# Reading the interface of a minibinder against N-acetylglutamate synthase

The surface covered by this binder is a mixed one. Target helices present aromatic side chains and a proline, strands contribute acidic and aliphatic residues, and a glycine-containing loop offers backbone groups for hydrogen bonding. It belongs to a bacterial N-acetylglutamate synthase of the GNAT family.

Target sequence: MSKIEIRKGQIGDLPQVLELVKELAEYERAAHEVENTVEQMEIDGFGANPIFGFFVAEQENKIVGISLYYYRYSTWKGKVLYLEDIIVTEKMRGQNIGYQLFERTIQHAKDEGCKRMTWQVLEWNEPALNFYRKFGAQFDPEWVNGILTFS

Starting binder, 92 residues: SSLELRESGLSRDEKRAELLEMLSEIAGDIASREELEAVAEFLADNPEAMEAFLNGYDDYVLQFSKSSIERAREAYNALYQYAFDAYEEARR

Predicted starting complex, target first:
Amino acid sequence: MSKIEIRKGQIGDLPQVLELVKELAEYERAAHEVENTVEQMEIDGFGANPIFGFFVAEQENKIVGISLYYYRYSTWKGKVLYLEDIIVTEKMRGQNIGYQLFERTIQHAKDEGCKRMTWQVLEWNEPALNFYRKFGAQFDPEWVNGILTFS
Amino acid sequence: SSLELRESGLSRDEKRAELLEMLSEIAGDIASREELEAVAEFLADNPEAMEAFLNGYDDYVLQFSKSSIERAREAYNALYQYAFDAYEEARR
């Protein structure tokens, strides 16, 4: 297997990043829910006021995985990194790429002075919950998500 | 967990028990207990196969943490099938 490099994402990576997002959405039978575009991601990640960042896993100049994050502000803890997605293309799963992206994101959170890294996992997903608990994570299911949709 | 299996000094029986628990979580709905035990024993006895399974397990749980219940179960069942196929191939 060719060498995999984990590196900080760049603006030119965004077309391939969106393709990975669409790959996952297709597996979820939700491809129509992807409304984002490369142009929007360029503005939101690399414009005057960036609101997200990401790492890529690259093999032979192809992006085979991503870890995408943004920040929340806790009035008690300050800057907190929120992990939005880890995605590895189907052909490359099982090569520890997702784990490497996860660890790189943890290190980034520490380097940025974040007090926490947070993410979501569905409550019924026992294999993922057990993995995260053994990794040291704690879960608090008391909070629900509120959503207002604006057209 | 994969971390416990990779870096601990667990006995063969302890490895088998942990692998059986992991396999039951991802495939208890599609495989008999007898089959799960056979695959767990195979993985505990074959370090290369165990490492491949653990790499897959870690990547799949990270990838599908926010998937719908139906899609996550399909993914976990496919991960199990990969391990089962390796067990079957080794028997031939």

All structures and effects on binding here are a computer model's estimates, plausible perhaps, but not measurements.

The binder makes most of its contacts through its fourth helix, the following loop and its fifth helix. Binder Asp59 hydrogen-bonds to the target backbone from Gly94 to Tyr99, and binder Leu62 rests among target Tyr99, Phe102, Phe131 and Tyr132. The binder's loop reaches target Glu84, Asp85 and Leu122, while its fifth helix lies against target Tyr27 and Trp124. Each candidate is made from the running best, which at first is the starting design.

## 1. I69R

Replacing Ile69 in the binder's fifth helix with arginine makes the modelled interaction stronger. Both side chains lie against target Trp124, so the contacts alone do not explain the gain. Arginine can lay its flat, charged end over an aromatic ring while tolerating water better than isoleucine, which may suit this spot. I69R is carried forward.

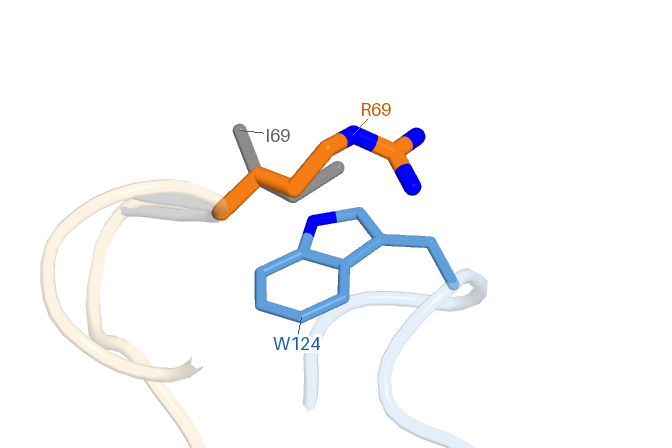
The I69R substitution beside target Trp124, with the old side chain in gray, the new one in orange and the target in blue. Dashes in these pictures mark polar contacts in a single prediction; the discussion ignores those that don't recur across predictions.

## 2. Q63T

With threonine in place of Gln63 in the fourth helix, the candidate is predicted to bind better. Threonine keeps glutamine's contact with target Ile87 and its hydrogen bond to the backbone of Val88, but no longer reaches Arg93.

Nearby, binder Asp59 gains contact with target Val88 and Arg93, giving up its contact with Asn96 and its bond to the Tyr99 backbone. The backbone of binder Ser65 picks up a bond to target Asn125. A compact side chain at position 63 may let this stretch settle more comfortably, and Q63T joins the running best.

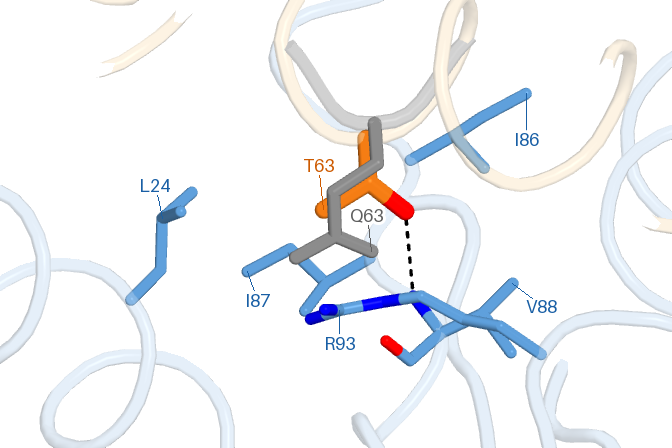
Q63T among target Leu24, Ile86, Ile87, Val88 and Arg93.

## 3. A78E

Changing Ala78 in the fifth helix to glutamate leaves predicted binding about the same. The alanine has no consistent partner on the target, and the glutamate only brings its negative charge toward target Glu90. Any repulsion is presumably softened by water at this peripheral position. The running best keeps alanine.

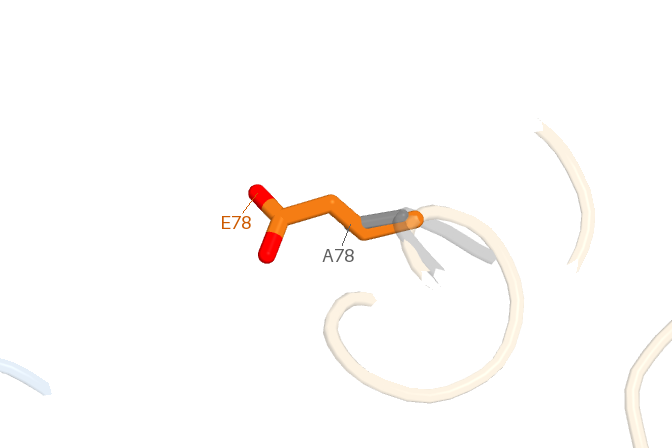
A78E, with no target residue near enough to be drawn.

## 4. R71V

Valine replaces Arg71 in the fifth helix, and the modelled interaction is essentially unchanged. Arginine touches target Tyr27 and Glu28, bonds to Tyr27 through its own backbone, and sits near the similarly charged target Arg29. Valine preserves the packing and removes the charge conflict, but the hydrogen bond goes, as does the one from binder Ser65 to target Asn125. These effects may cancel, or each may be small. Arg71 stays.

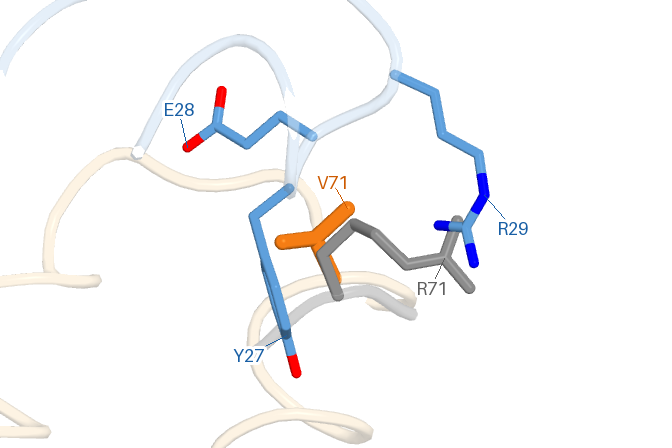
R71V next to target Tyr27, Glu28 and Arg29.

## 5. I26W

Putting tryptophan at Ile26, in the binder's second helix, weakens the modelled interaction. The larger side chain finds no partner beyond target Pro127, which isoleucine already touches. Elsewhere, binder Leu3 gains contact with target Lys134, and binder Ser65 loses its bond to target Asn125.

That same bond disappears without evident cost in candidate 4, so it is a poor explanation. More plausibly, the bulky ring fits awkwardly against the rigid proline. The substitution is dropped.

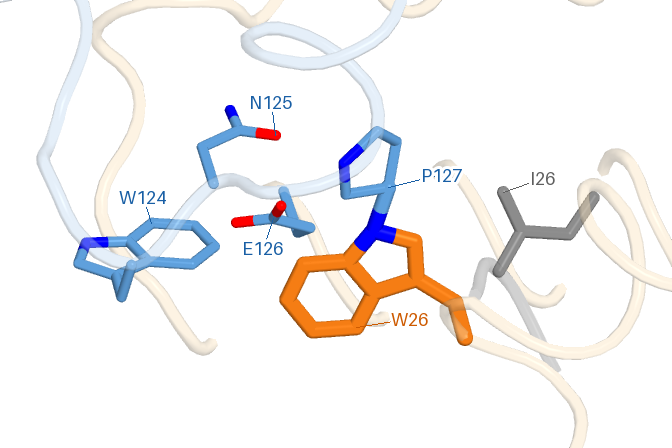
I26W alongside target Trp124, Asn125, Glu126 and Pro127.

## 6. L3I

This candidate swaps Leu3 in the first helix for isoleucine and is predicted to bind about as well as the running best. Isoleucine keeps the contact with target Tyr99 and adds one with Phe135. Either aliphatic side chain seems adequate for this aromatic patch, a reminder that an added contact need not bring a gain. Leucine is retained.

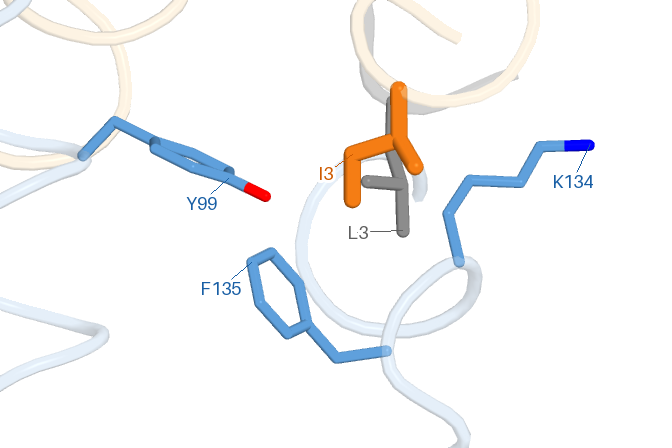
L3I near target Tyr99, Lys134 and Phe135.

## 7. E25D and R71V

Combining E25D in the second helix with R71V in the fifth makes no appreciable difference to predicted binding. Binder Asp25 preserves glutamate's hydrogen bond to target Asn130 and also touches Pro127, while binder Val71 again rests on target Tyr27 and Glu28 without the backbone bond.

Binder Glu74 now forms a salt bridge with target Arg29. Against that, the backbones of binder Ser65 and Ser68 lose their bonds to target Asn125 and Glu28, respectively. The exchange appears roughly even, and neither substitution is kept.

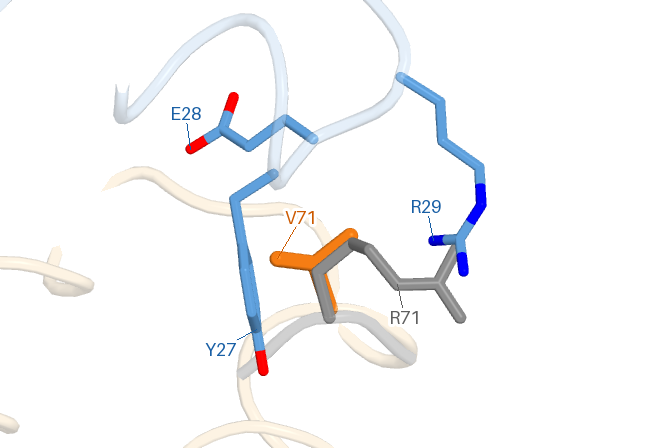
R71V, one of this candidate's substitutions, with target Tyr27, Glu28 and Arg29.

## 8. G56R

When Gly56 in the fourth helix becomes arginine, the modelled interaction holds steady. Glycine only grazes target Gly94, whereas arginine lies against it and hydrogen-bonds to the backbone of target Arg93. Meanwhile, binder Asn55 loses contact with target Gln95. That loss, or the cost of pinning down a long, flexible side chain, may offset the new bond. The running best is unchanged.

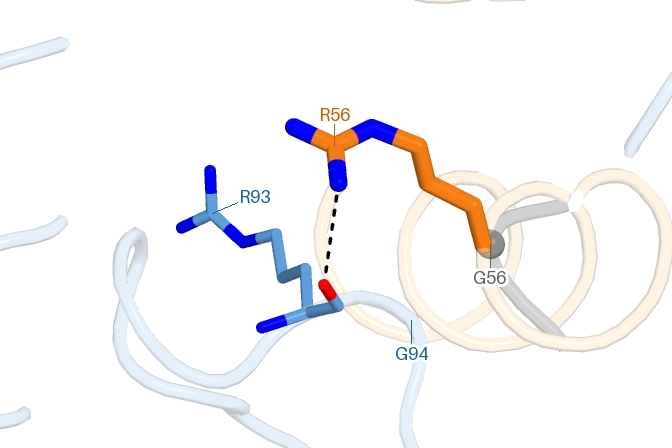
G56R beside target Arg93 and Gly94.

## 9. G56R and S68P

Pairing G56R with S68P, in the loop just before the fifth helix, gives a candidate that is predicted to bind better. Binder Arg56 makes the same trade of contacts as before. Binder Pro68 lacks a backbone hydrogen to donate, and it presses against target Glu28 where serine made a backbone hydrogen bond. Binder Ser67 also comes to rest on Glu28, and binder Arg71 adds a bond to the backbone of target Tyr27.

Since G56R alone makes no clear difference, the gain appears to need the proline, either by itself or together with the arginine. Proline restricts the backbone and may hold the loop in a shape that suits the target. Both substitutions are carried forward.

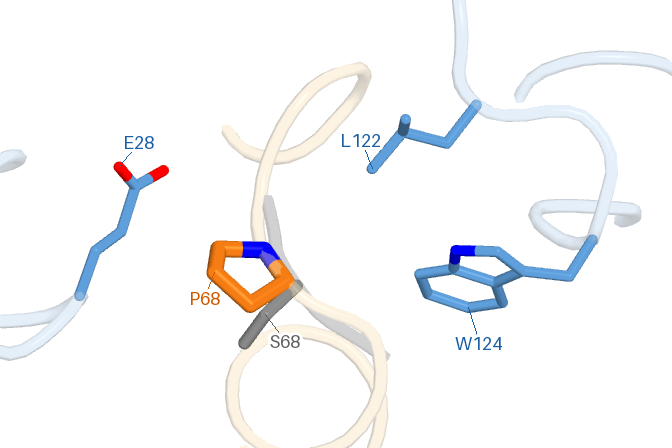
S68P with target Glu28, Leu122 and Trp124.

## 10. T63Y

Tyrosine takes the place of Thr63 in the fourth helix, and the design is predicted to bind worse. The ring touches target Leu24, Ile87, Val88 and Arg93, and a hydrogen bond to Arg93 replaces threonine's bond to the Val88 backbone.

Other binder residues give ground: Phe64 loses target Leu24, Leu3 loses target Tyr99, and Asp59 loses target Val88 while gaining bonds to the backbone of Asn96 and Tyr99. A reasonable inference is that tyrosine is too large here and makes its contacts at the expense of the overall fit. Threonine remains.

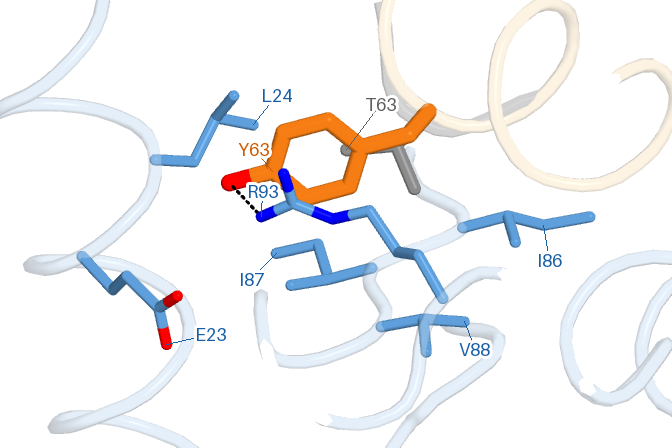
T63Y surrounded by target Glu23, Leu24, Ile86, Ile87, Val88 and Arg93.

## 11. S65V and R71I

With S65V in the loop and R71I in the fifth helix, the modelled interaction gets weaker. Binder Ser65 hydrogen-bonds to target Tyr132 and pairs backbone to backbone with Leu122. Valine loses both interactions, although it adds contact with target Ala128. Binder Leu62 also parts from target Phe102, while binder Thr63 gains target Leu24.

Binder Ile71 still touches target Tyr27 and Glu28 but makes none of arginine's hydrogen bonds, and target Arg29 turns to binder Glu74 for a salt bridge. Because valine is tolerated at position 71, suspicion falls on the loss of the small, polar serine, but neither substitution is tested alone. Both are discarded.

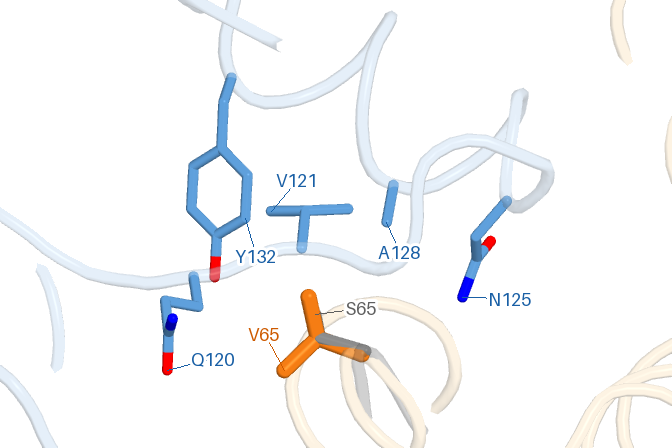
S65V among target Gln120, Val121, Asn125, Ala128 and Tyr132.

## 12. K66F

Exchanging the binder's loop residue Lys66 for phenylalanine worsens predicted binding. Lysine forms salt bridges with target Glu84 and Asp85 and hydrogen-bonds to the Glu84 backbone. Phenylalanine touches those residues, along with target Trp119 and Gln120, but offers their charges no partner.

Next door, binder Ser65 loses its backbone bonds to target Leu122 and Asn125. Binder Asn55 also leaves target Asn96, though binder Leu3 gains target Lys134 and Phe135. Covering an acidic patch with a nonpolar ring is the likely problem, and lysine stays.

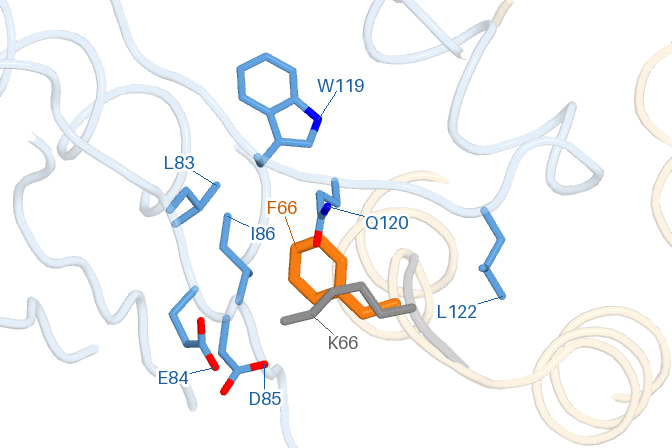
K66F with target residues including Glu84, Asp85, Trp119 and Gln120.

## 13. R71M

Methionine at the fifth helix's Arg71 leaves the modelled interaction much as it was. It keeps the contacts with target Tyr27, Glu28 and Arg29 and the bond from its own backbone to Tyr27. Arginine's side-chain bond goes, along with the charge conflict, and binder Glu74 pairs with target Arg29. Packing seems to be enough at this position, with no need for a positive charge. The substitution is not adopted.

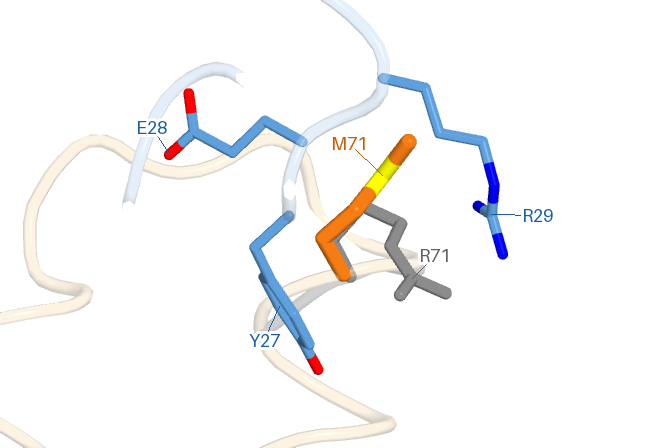
R71M against target Tyr27, Glu28 and Arg29.

## 14. T63I

The candidate with isoleucine for Thr63 is predicted to bind about equally well. This fourth-helix residue now touches target Val88 and Arg93 instead of Ile87, and it cannot make threonine's bond to the Val88 backbone. Binder Asp59 rearranges as in candidate 10, while binder Glu25 and Asn55 lose target Pro127 and Gly94, respectively.

The comparison is instructive. Glutamine makes the Val88 bond yet fares worse than threonine, while isoleucine lacks it and keeps pace. The compact, beta-branched shape shared by threonine and isoleucine probably matters more than the bond. Thr63 is retained.

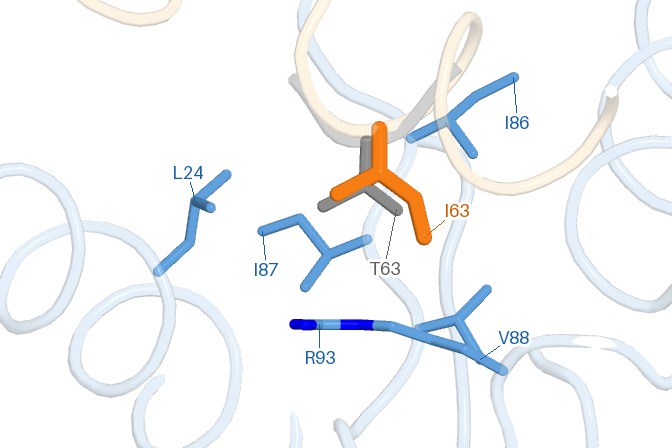
T63I with target Leu24, Ile86, Ile87, Val88 and Arg93.

## 15. S67T

Turning the binder's loop residue Ser67 into threonine has no clear effect on predicted binding. Both side chains touch target Glu28 and hydrogen-bond to it. Threonine also reaches target Tyr27, while binder Arg71 loses contact with Glu28. The shared hydroxyl probably does the useful work, and serine stays.

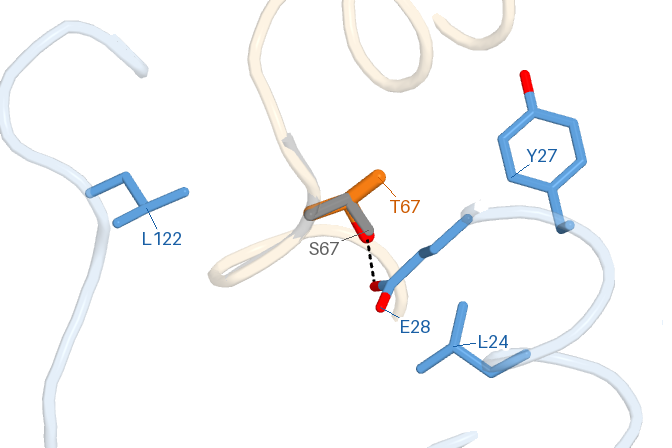
S67T near target Leu24, Tyr27, Glu28 and Leu122.

## The final design and the target's preferences

The overall best is candidate 9, which carries G56R, Q63T, S68P and I69R. It is predicted to bind far better than the starting design, and its interface is modelled with confidence.

Final sequence: SSLELRESGLSRDEKRAELLEMLSEIAGDIASREELEAVAEFLADNPEAMEAFLNRYDDYVLTFSKSPRERAREAYNALYQYAFDAYEEARR

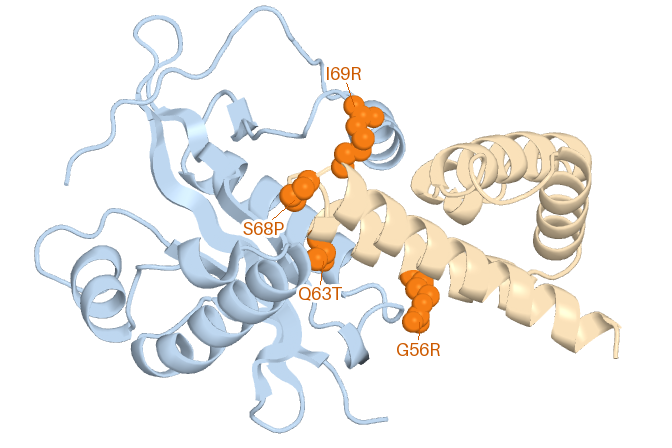
The final complex, with the target in pale blue, the binder in pale orange and the substituted side chains as orange spheres.

The predictions favor a binder anchored by its fourth helix and the following loop. Binder Asp59 bonds to the target backbone around Gly94, while binder Val61, Leu62 and Phe64 cover hydrophobic surface, although none of these is varied. Position 63 does best with a compact, beta-branched side chain. The loop appears to want a small polar residue at 65 for target Tyr132, a positive charge at 66 for target Glu84 and Asp85, and a hydroxyl at 67 for target Glu28.

Around this core, the predictions favor proline at binder position 68, tested only alongside Arg56, and arginine at 69 against target Trp124. Binder positions 3, 25, 71 and 78 tolerate some change without benefit. The choices to avoid are large aromatic rings at 26, 63 and 66, and probably a nonpolar replacement for Ser65.